The target is the tRNA threonylcarbamoyladenosine biosynthesis protein TsaE from Bacteroidota.

Target sequence: MLIKGDSLNDLPKVASDIIAFAEGENIWILQGEMGAGKTTLTKALGKQLGVLDTVQSPTFSIVNEYLTQNGDTVFHFDFYRIEDPEEAMAIGVDEYFYSGNLCIIEWPERIGGLIPEKFLKIEIENLEGEQRNYKLSKHG

Starting nanobody (VHH) binder, numbered sequentially along the chain: QLQLVESGGGLVQAGGSLRLSCTASGSYNNIGWFRQGPGKEREFVAVINVVIDKTYYVDSVKGRFTISRDNAKNTLYLQMNSLKSEDTAVYYCAARAGGWDSDAYWGKGTRVTVSS

A model of the two together, with the target as the first chain:
């Protein structure tokens, strides 16, 4: 599925369309070049999911834990700083990935085979200015 | 279908304590407490993610409320200490048995009134 965003003002609609396409997929991987807007999209997704501003600090520096107004938990991972997949194993990412909760993952390539086989892939392609293409595909 | 039955609500003086219970008829991934005060929207209070065994609280109750479970009885507890008038609400037990996009199951609620 391809979603086009003409400007940052489209992010609420983009986020809503991503959530509808996901249909309960628990593992979302975000891919795109540095500066593509992965973090900006993650914030827009969080807003659409009802994430509360008063989220508890994460247990480990690479994972953030968010609560929604419906009492659901959303886990956000940024593996940019991971040098070795064993660091991810040490924090127990498998417990998070198989918890039944939503996991939004930046830099999934840093942990390779630890990513579950079933996931939603969100690819962000830079176009002119604020324009972006968001390519969605389900794997597994 | 997952059924949730709350008990333990009542009238308590400010500064007092009360313990709520919620008995579940089956399995769940997340279970917790919500509340709705007079003229307010329903708000999250506390939740347990049983898969990773972690608890989460809204800031306004941290240090005063404790969520816990008795697995043998499949019962969730909310220990409420140092109660304040703003804690007056109908408290609901809620759970999800599936993933994040699954329907939540709700109890009927139990009323807590905190008098000055």
């Amino acid at each position: 599925m391809l979603i086009k965003g003409d400007s940052l003002n489209d992010l609420p609609k983009v986020a809503s369309d991503i959530i509808a396409f996901a249909e309960g997929e628990n593992i979302w991987i975000l891919q795109g070049e540095m500066g593509a807007g992965k973090t900006t999209l993650t914030k827009a997704l969080g807003k659409q999911l009802g994430v509360l501003d008063t989220v508890q600090s994460p247990t480990f520096s690479i994972v953030n834990e968010y609560l929604t107004q419906n009492g659901d938990t959303v886990f956000h991972f940024d593996f940019y700083r991971i040098e070795d997949p064993e660091e991810a194993m040490a924090i127990g990412v498998d417990e998070y990935f198989y918890s039944g909760n939503l996991c939004i993952i930046e830099w999934p390539e840093r942990i390779g085979g630890l990513i579950p086989e079933k996931f939603l892939k969100i690819e962000i392609e830079n176009l002119e200015g604020e324009q972006r293409n968001y390519k969605l595909s389900k794997h597994g | 279908q997952l059924q949730l039955v709350e008990s333990g609500g009542g009238l308590v003086q400010a500064g007092g304590s009360l313990r709520l219970s919620c008995t579940a008829s089956g399995s769940y991934n997340n279970i917790g407490w919500f509340r709705q005060g007079p003229g307010k929207e329903r708000e999250f209070v506390a939740v347990i993610n049983v898969v990773i065994d972690k608890t989460y609280y809204v800031d306004s109750v941290k240090g005063r409320f404790t969520i816990s479970r008795d697995n043998a009885k499949n019962t969730l507890y909310l220990q409420m200490n140092s109660l304040k008038s703003e804690d007056t609400a109908v408290y609901y037990c809620a759970a999800r048995a599936g993933g994040w996009d699954s329907d939540a199951y709700w109890g009927k609620g139990t009323r807590v009134t905190v008098s000055s």

All structures and binding outcomes here are predictions from modeled complexes, not measurements.

## Round 1: V51G

Applied to the starting binder, V51G is predicted to benefit binding. With valine the binder has no reliable placement on the target; with glycine it finds one, and G51 just grazes target S99. So faint a contact does not explain the gain, though glycine may relieve crowding or let the binder's loop bend more freely. This variant becomes the incumbent.

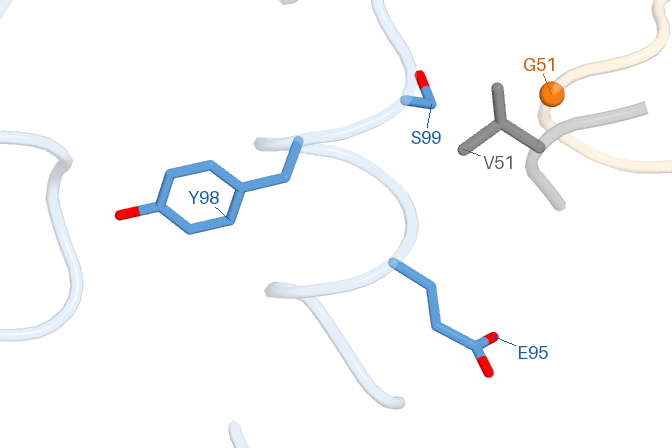
V51G beside target E95, Y98 and S99, with the old side chain in gray, the new residue in orange and target residues in blue. The close-ups each come from a single predicted structure, whose polar contacts are dashed; some don't hold up in repeat predictions, and the text doesn't count them.

## Round 2: Y56L

If the incumbent undergoes Y56L, the complex is expected to form far less readily. Binder Y56 hydrogen-bonds to target E65 and rests against both E65 and L67, which are strand residues. Leucine remains hydrophobic but has neither the ring nor the hydroxyl, and the variant has no dependable pose. The incumbent stands.

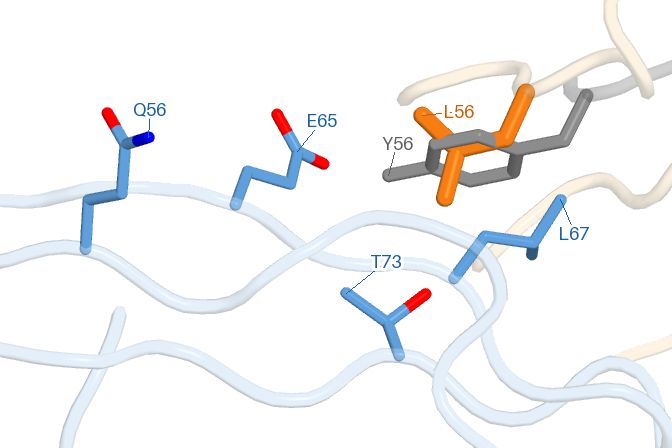
Y56L near target Q56, E65, L67 and T73.

## Round 3: K54R

Grafting K54R onto the incumbent leaves its predicted grip about the same. Binder K54 forms a salt bridge with target E65, and arginine preserves the bridge while also lying against that glutamate. The shared positive charge seems to be what matters, with little to gain from extra packing. K54 stays.

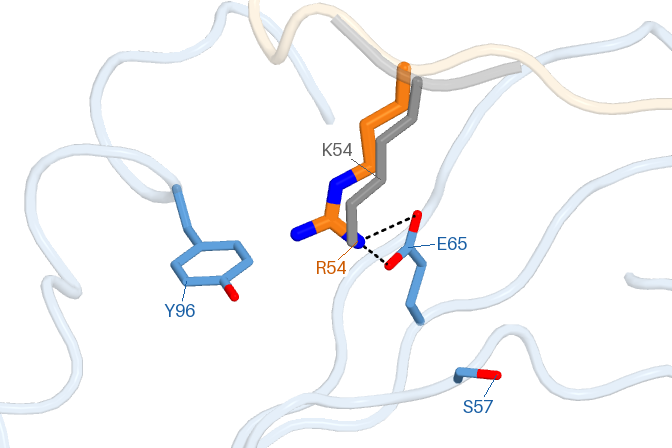
K54R with target S57, E65 and Y96.

## Round 4: Y56V

In silico, Y56V should lower affinity sharply. Where tyrosine engages target E65 and L67, valine leaves the binder without a credible docking position. Like leucine, it cannot donate a side-chain hydrogen bond, which suggests that hydrophobic character alone is insufficient here. The substitution is dropped.

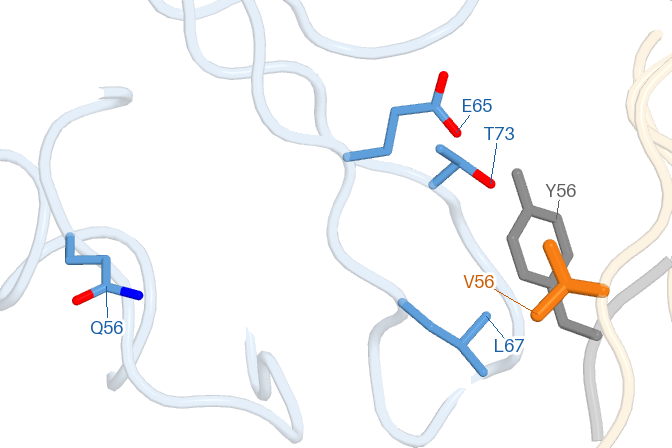
Y56V alongside target Q56, E65, L67 and T73.

## Round 5: N49Q/Y56R

The pair N49Q/Y56R is predicted to be highly detrimental to binding. In the incumbent, N49 hydrogen-bonds to target T73 and N101, while Y56 covers target E65 and L67. The variant cannot be placed with confidence. Glutamine may reach too far, and arginine may be a poor stand-in for the ring despite the nearby acid, but the two effects cannot be separated. Neither is kept.

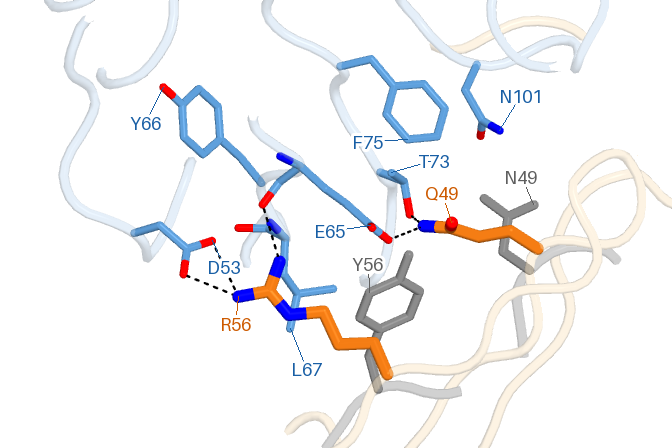
N49Q/Y56R among target residues including E65, L67, T73, F75 and N101.

## Round 6: I52K

With I52K, the modeled complex forms much less readily. Binder I52 makes a hydrophobic contact with F75 on a target strand, and with lysine no settled pose emerges. A likely reason is the cost of drawing a charged group out of water to sit at a nonpolar contact. I52 remains.

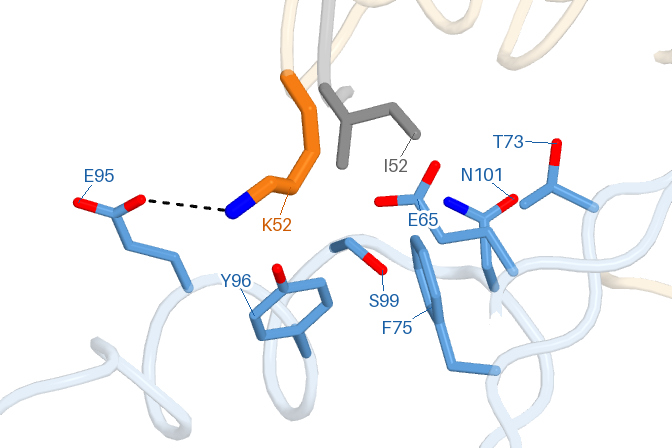
I52K facing target F75, with E95, Y96 and S99 among the surrounding residues.

## Round 7: K54N

Introducing K54N greatly loosens the incumbent's predicted grip. Short, neutral asparagine cannot reproduce the salt bridge to target E65, and the binder's placement becomes uncertain. Since arginine is tolerated, position 54 appears to need a long, positively charged side chain. The incumbent keeps its lysine.

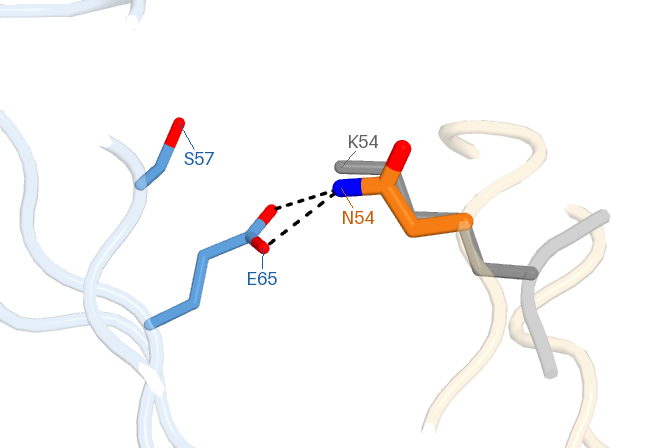
K54N next to target S57 and E65.

## Round 8: W100I

By computation, W100I should weaken affinity severely. Binder W100, in the third antigen-binding loop, nestles among target I19, A22, G24, W28, L49 and L102 and hydrogen-bonds to the backbone of target E25. Isoleucine yields no trustworthy pose. It is probably too small for this largely hydrophobic pocket, and it has no counterpart to the indole NH. W100 is retained.

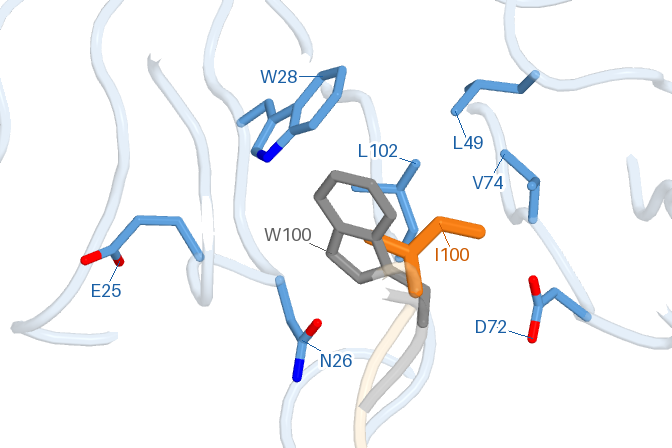
W100I amid target residues including E25, W28, L49 and L102.

## Round 9: R96I/W100L

Applied to the incumbent, R96I/W100L is predicted to do major harm to binding. Binder R96 lies against target D72 and forms a salt bridge with it. The pair removes that charge and also shrinks the pocket-filling W100, leaving no well-defined complex. Either loss could be responsible, and both substitutions are discarded.

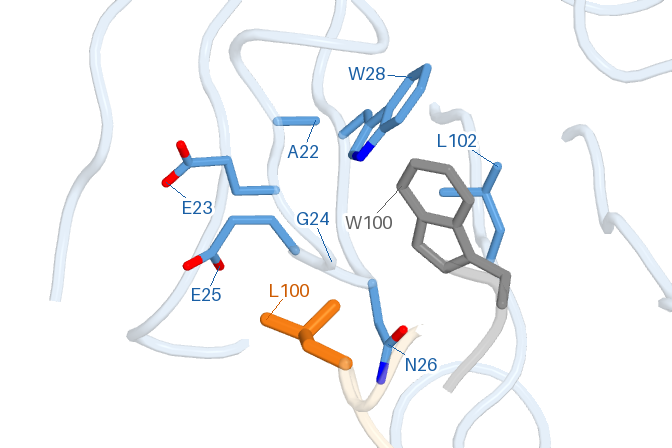
W100L, with the variant laid onto the earlier design's pose, near target A22, E25, W28 and L102.

## Round 10: Y56N/W100T

If the binder takes Y56N/W100T, its complex is expected to assemble far less readily. Small polar residues replace both the ring that meets target E65 and L67 and the ring in the pocket around target W28. No reliable pose remains. This agrees with the single substitutions at both sites, though it does not apportion the damage. The incumbent is unchanged.

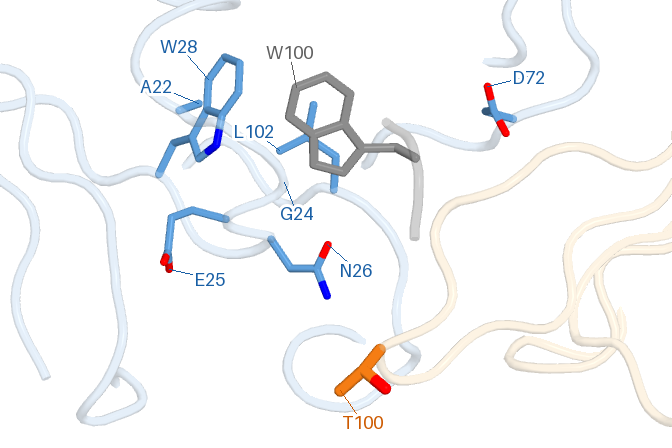
W100T, with the variant overlaid on the earlier design's pose, near target A22, G24, W28 and L102.

## Round 11: A104K

Grafting A104K onto the incumbent improves its predicted grip. Binder A104 has no persistent contact with the target, whereas lysine reaches a target loop and hydrogen-bonds to the backbone of N70. The longer side chain plausibly adds an attachment point where alanine offers none.

Binder W100 also shifts, gaining a backbone-to-backbone hydrogen bond with target G100 and losing its packing against target I19, A22 and G24, so the benefit may not be purely local. The incumbent now carries V51G/A104K.

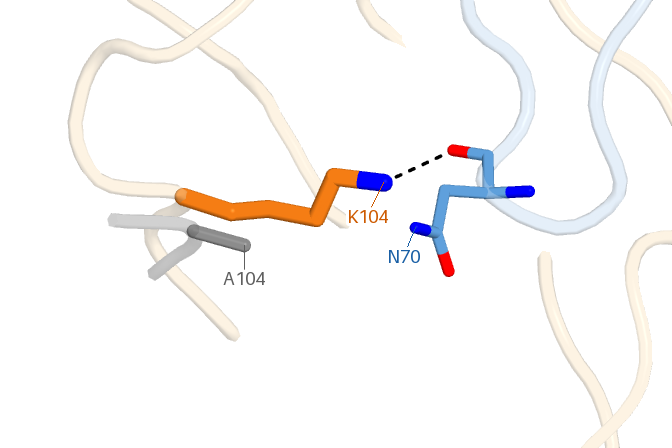
A104K and target N70.

## Round 12: V47N/D101S

In silico, V47N/D101S should not appreciably alter affinity. Binder V47 only brushes target L67 and G71, while asparagine hydrogen-bonds to the G71 backbone. At binder position 101, serine keeps the bond that aspartate makes to the backbone of target G24, so that contact needs no negative charge. The added bond may merely repay the cost of displacing water, or the substitutions may offset each other. Neither is carried forward.

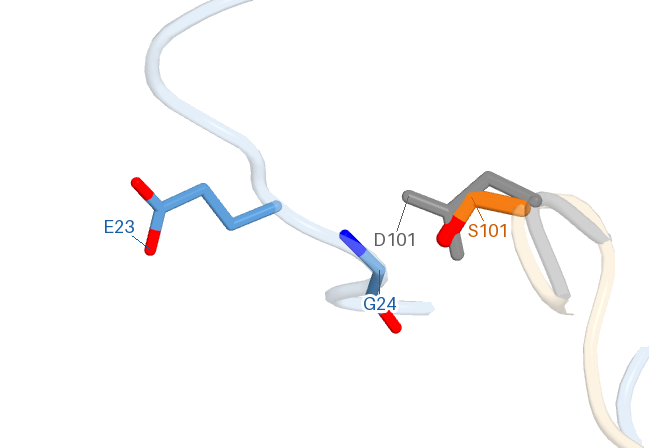
D101S beside target E23 and G24.

## Round 13: N49S/I52W

Together, N49S/I52W is predicted to be strongly detrimental to binding. Binder position 49 trades its hydrogen bonds with target T73 and N101 for one with target E65. Tryptophan at binder position 52 still meets target F75 and extends to target Y96. The larger ring may disturb the fit, or serine may fill its site poorly, but the contacts do not settle which. The incumbent holds.

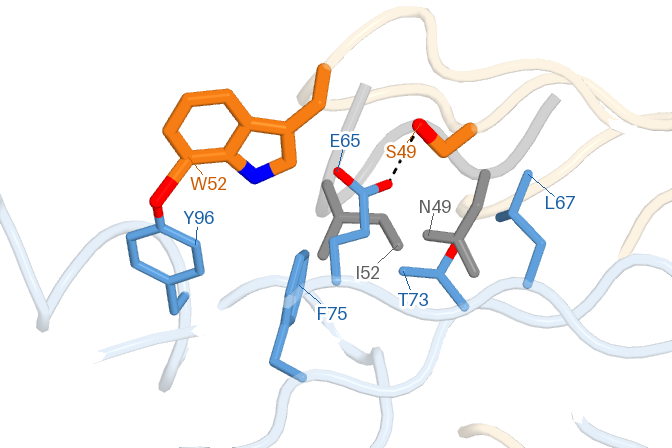
N49S/I52W, with the old binder laid onto the new pose, near target E65, T73, F75 and Y96.

## Round 14: Y56T

After Y56T, the complex is predicted to form less readily. Threonine maintains contact with target L67 but loses both the hydrogen bond and the packing with target E65, supporting the idea that tyrosine is valuable for spanning both residues. The penalty is milder than with leucine or valine, although the binder now carries K104, so threonine is not necessarily the better replacement. Y56 stays.

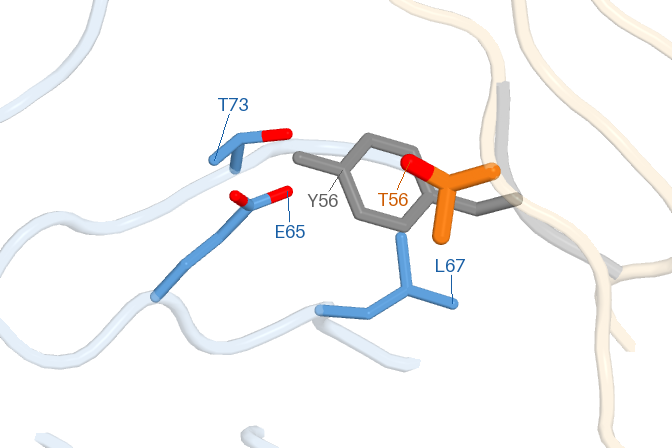
Y56T with target E65, L67 and T73.

## Round 15: W100L

Placing W100L alone on the incumbent loosens its modeled grip drastically. Tryptophan here contacts target N26, W28, L49 and L102 and hydrogen-bonds to the backbone at target E25 and G100. Leucine gives all of this up and lies against target D72 instead; new packing between binder D101 and target G24 does not compensate. The pocket apparently calls for the size and polar edge of an indole. The substitution is rejected.

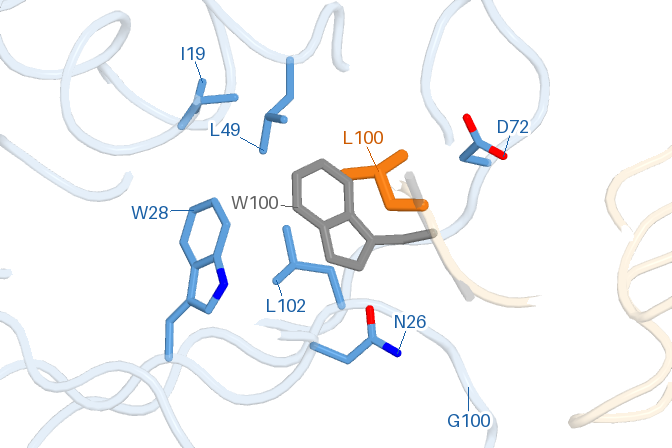
W100L among target residues including N26, W28, L49, D72 and L102.

## Round 16: N29Y/N49L

Computationally, N29Y/N49L should leave affinity roughly unchanged. Binder N29 skims target S99 and G100, while tyrosine settles against target G100 and N101. Leucine at binder position 49 exchanges the hydrogen bonds to target T73 and N101 for packing against T73.

Elsewhere, binder I52 gains contact with target E95, binder K54 hydrogen-bonds to target Y96, and binder W100 bonds to the backbone of target G24. These additions bring no net advantage, for reasons the contacts do not reveal, and the pair is set aside.

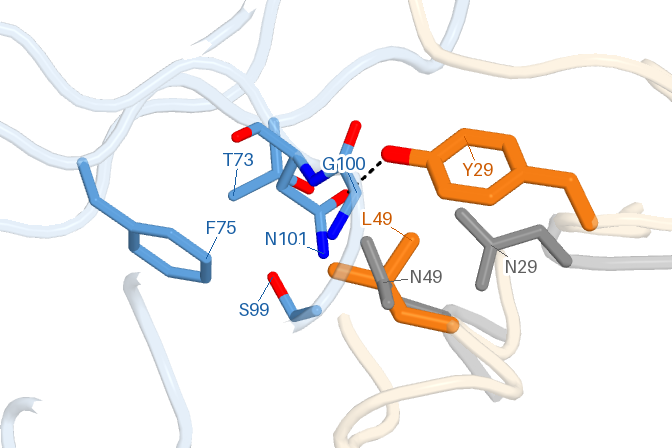
N29Y/N49L near target T73, F75, S99, G100 and N101.

## Round 17: N49V/R96K

Applied to the incumbent, N49V/R96K is predicted to be highly beneficial for binding. Binder V49 sits against target T73 in place of asparagine's hydrogen bonds to T73 and N101. Binder K96 preserves the salt bridge to target D72 without arginine's packing. Around them, binder N30 takes up a hydrogen bond to target N101, binder I52 reaches target E95, and binder K54 bonds to target Y96.

Compact valine may suit the methyl group of target T73, with binder N30 satisfying the polar partner left behind. The new I52 and K54 contacts also appear in round 16, so they are unlikely to explain the gain by themselves. Neither substitution is tested alone, and they pass into the incumbent together.

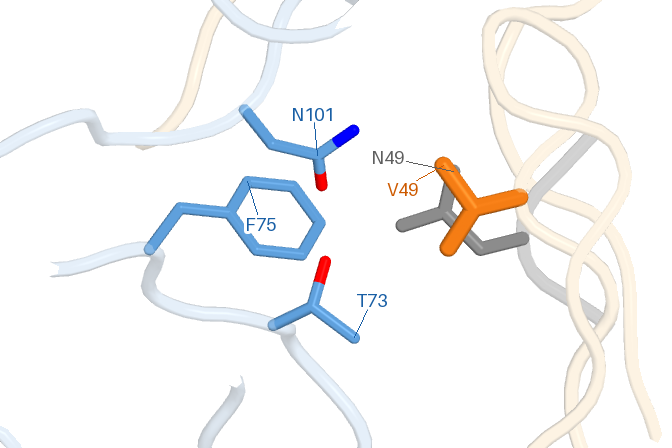
N49V beside target T73, F75 and N101.

## Best design

The highest-ranked variant carries N49V/V51G/R96K/A104K. It is predicted to bind far better than the start, and its interface is modeled with confidence.

Final sequence: QLQLVESGGGLVQAGGSLRLSCTASGSYNNIGWFRQGPGKEREFVAVIVVGIDKTYYVDSVKGRFTISRDNAKNTLYLQMNSLKSEDTAVYYCAAKAGGWDSDKYWGKGTRVTVSS

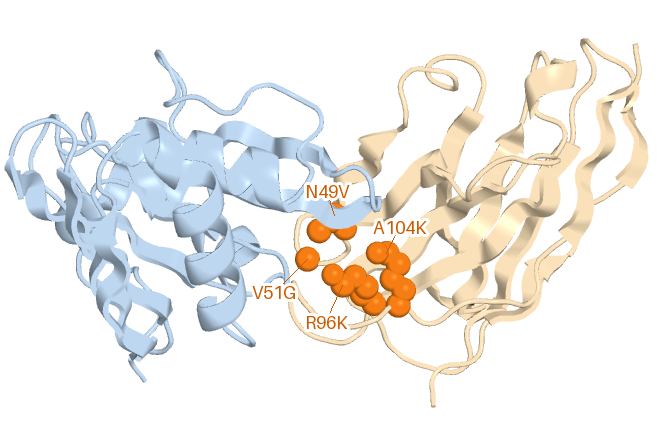
The whole final complex, with the target in pale blue, the binder in pale orange and side chains that differ from the start as orange spheres.

## What the target wants

The predictions favor two aromatic anchors. Binder W100 fills the pocket formed in the final complex by target I19, A22, N26, W28, L49 and L102, and hydrogen-bonds to the nearby backbone. Binder Y56 lies across target E65, L67 and T73 and bonds to E65. Every variant that replaces either ring fares worse.

They also favor long, positive side chains opposite the target's acids. Lysine or arginine at binder position 54 pairs with target E65. Binder K96 and K104 both form salt bridges with target D72 in the final model, where K104 also holds the backbone of target N70.

Modest size is preferred in between: glycine at binder position 51, isoleucine at 52 against target F75, E95 and Y96, and valine at 49 against target T73, the last supported only in combination with K96. Binder N30 and D101 add hydrogen bonds to target loops. Binder F34 rests on target N70 and binder F44 on target L67 and G71, though neither is varied.

The predictions argue against shrinking the aromatic anchors, removing the charge at binder position 54 or introducing lysine at 52. They also disfavor tryptophan at 52 combined with serine at 49. Extra contacts, such as those from binder positions 29 and 47, do not guarantee stronger predicted binding.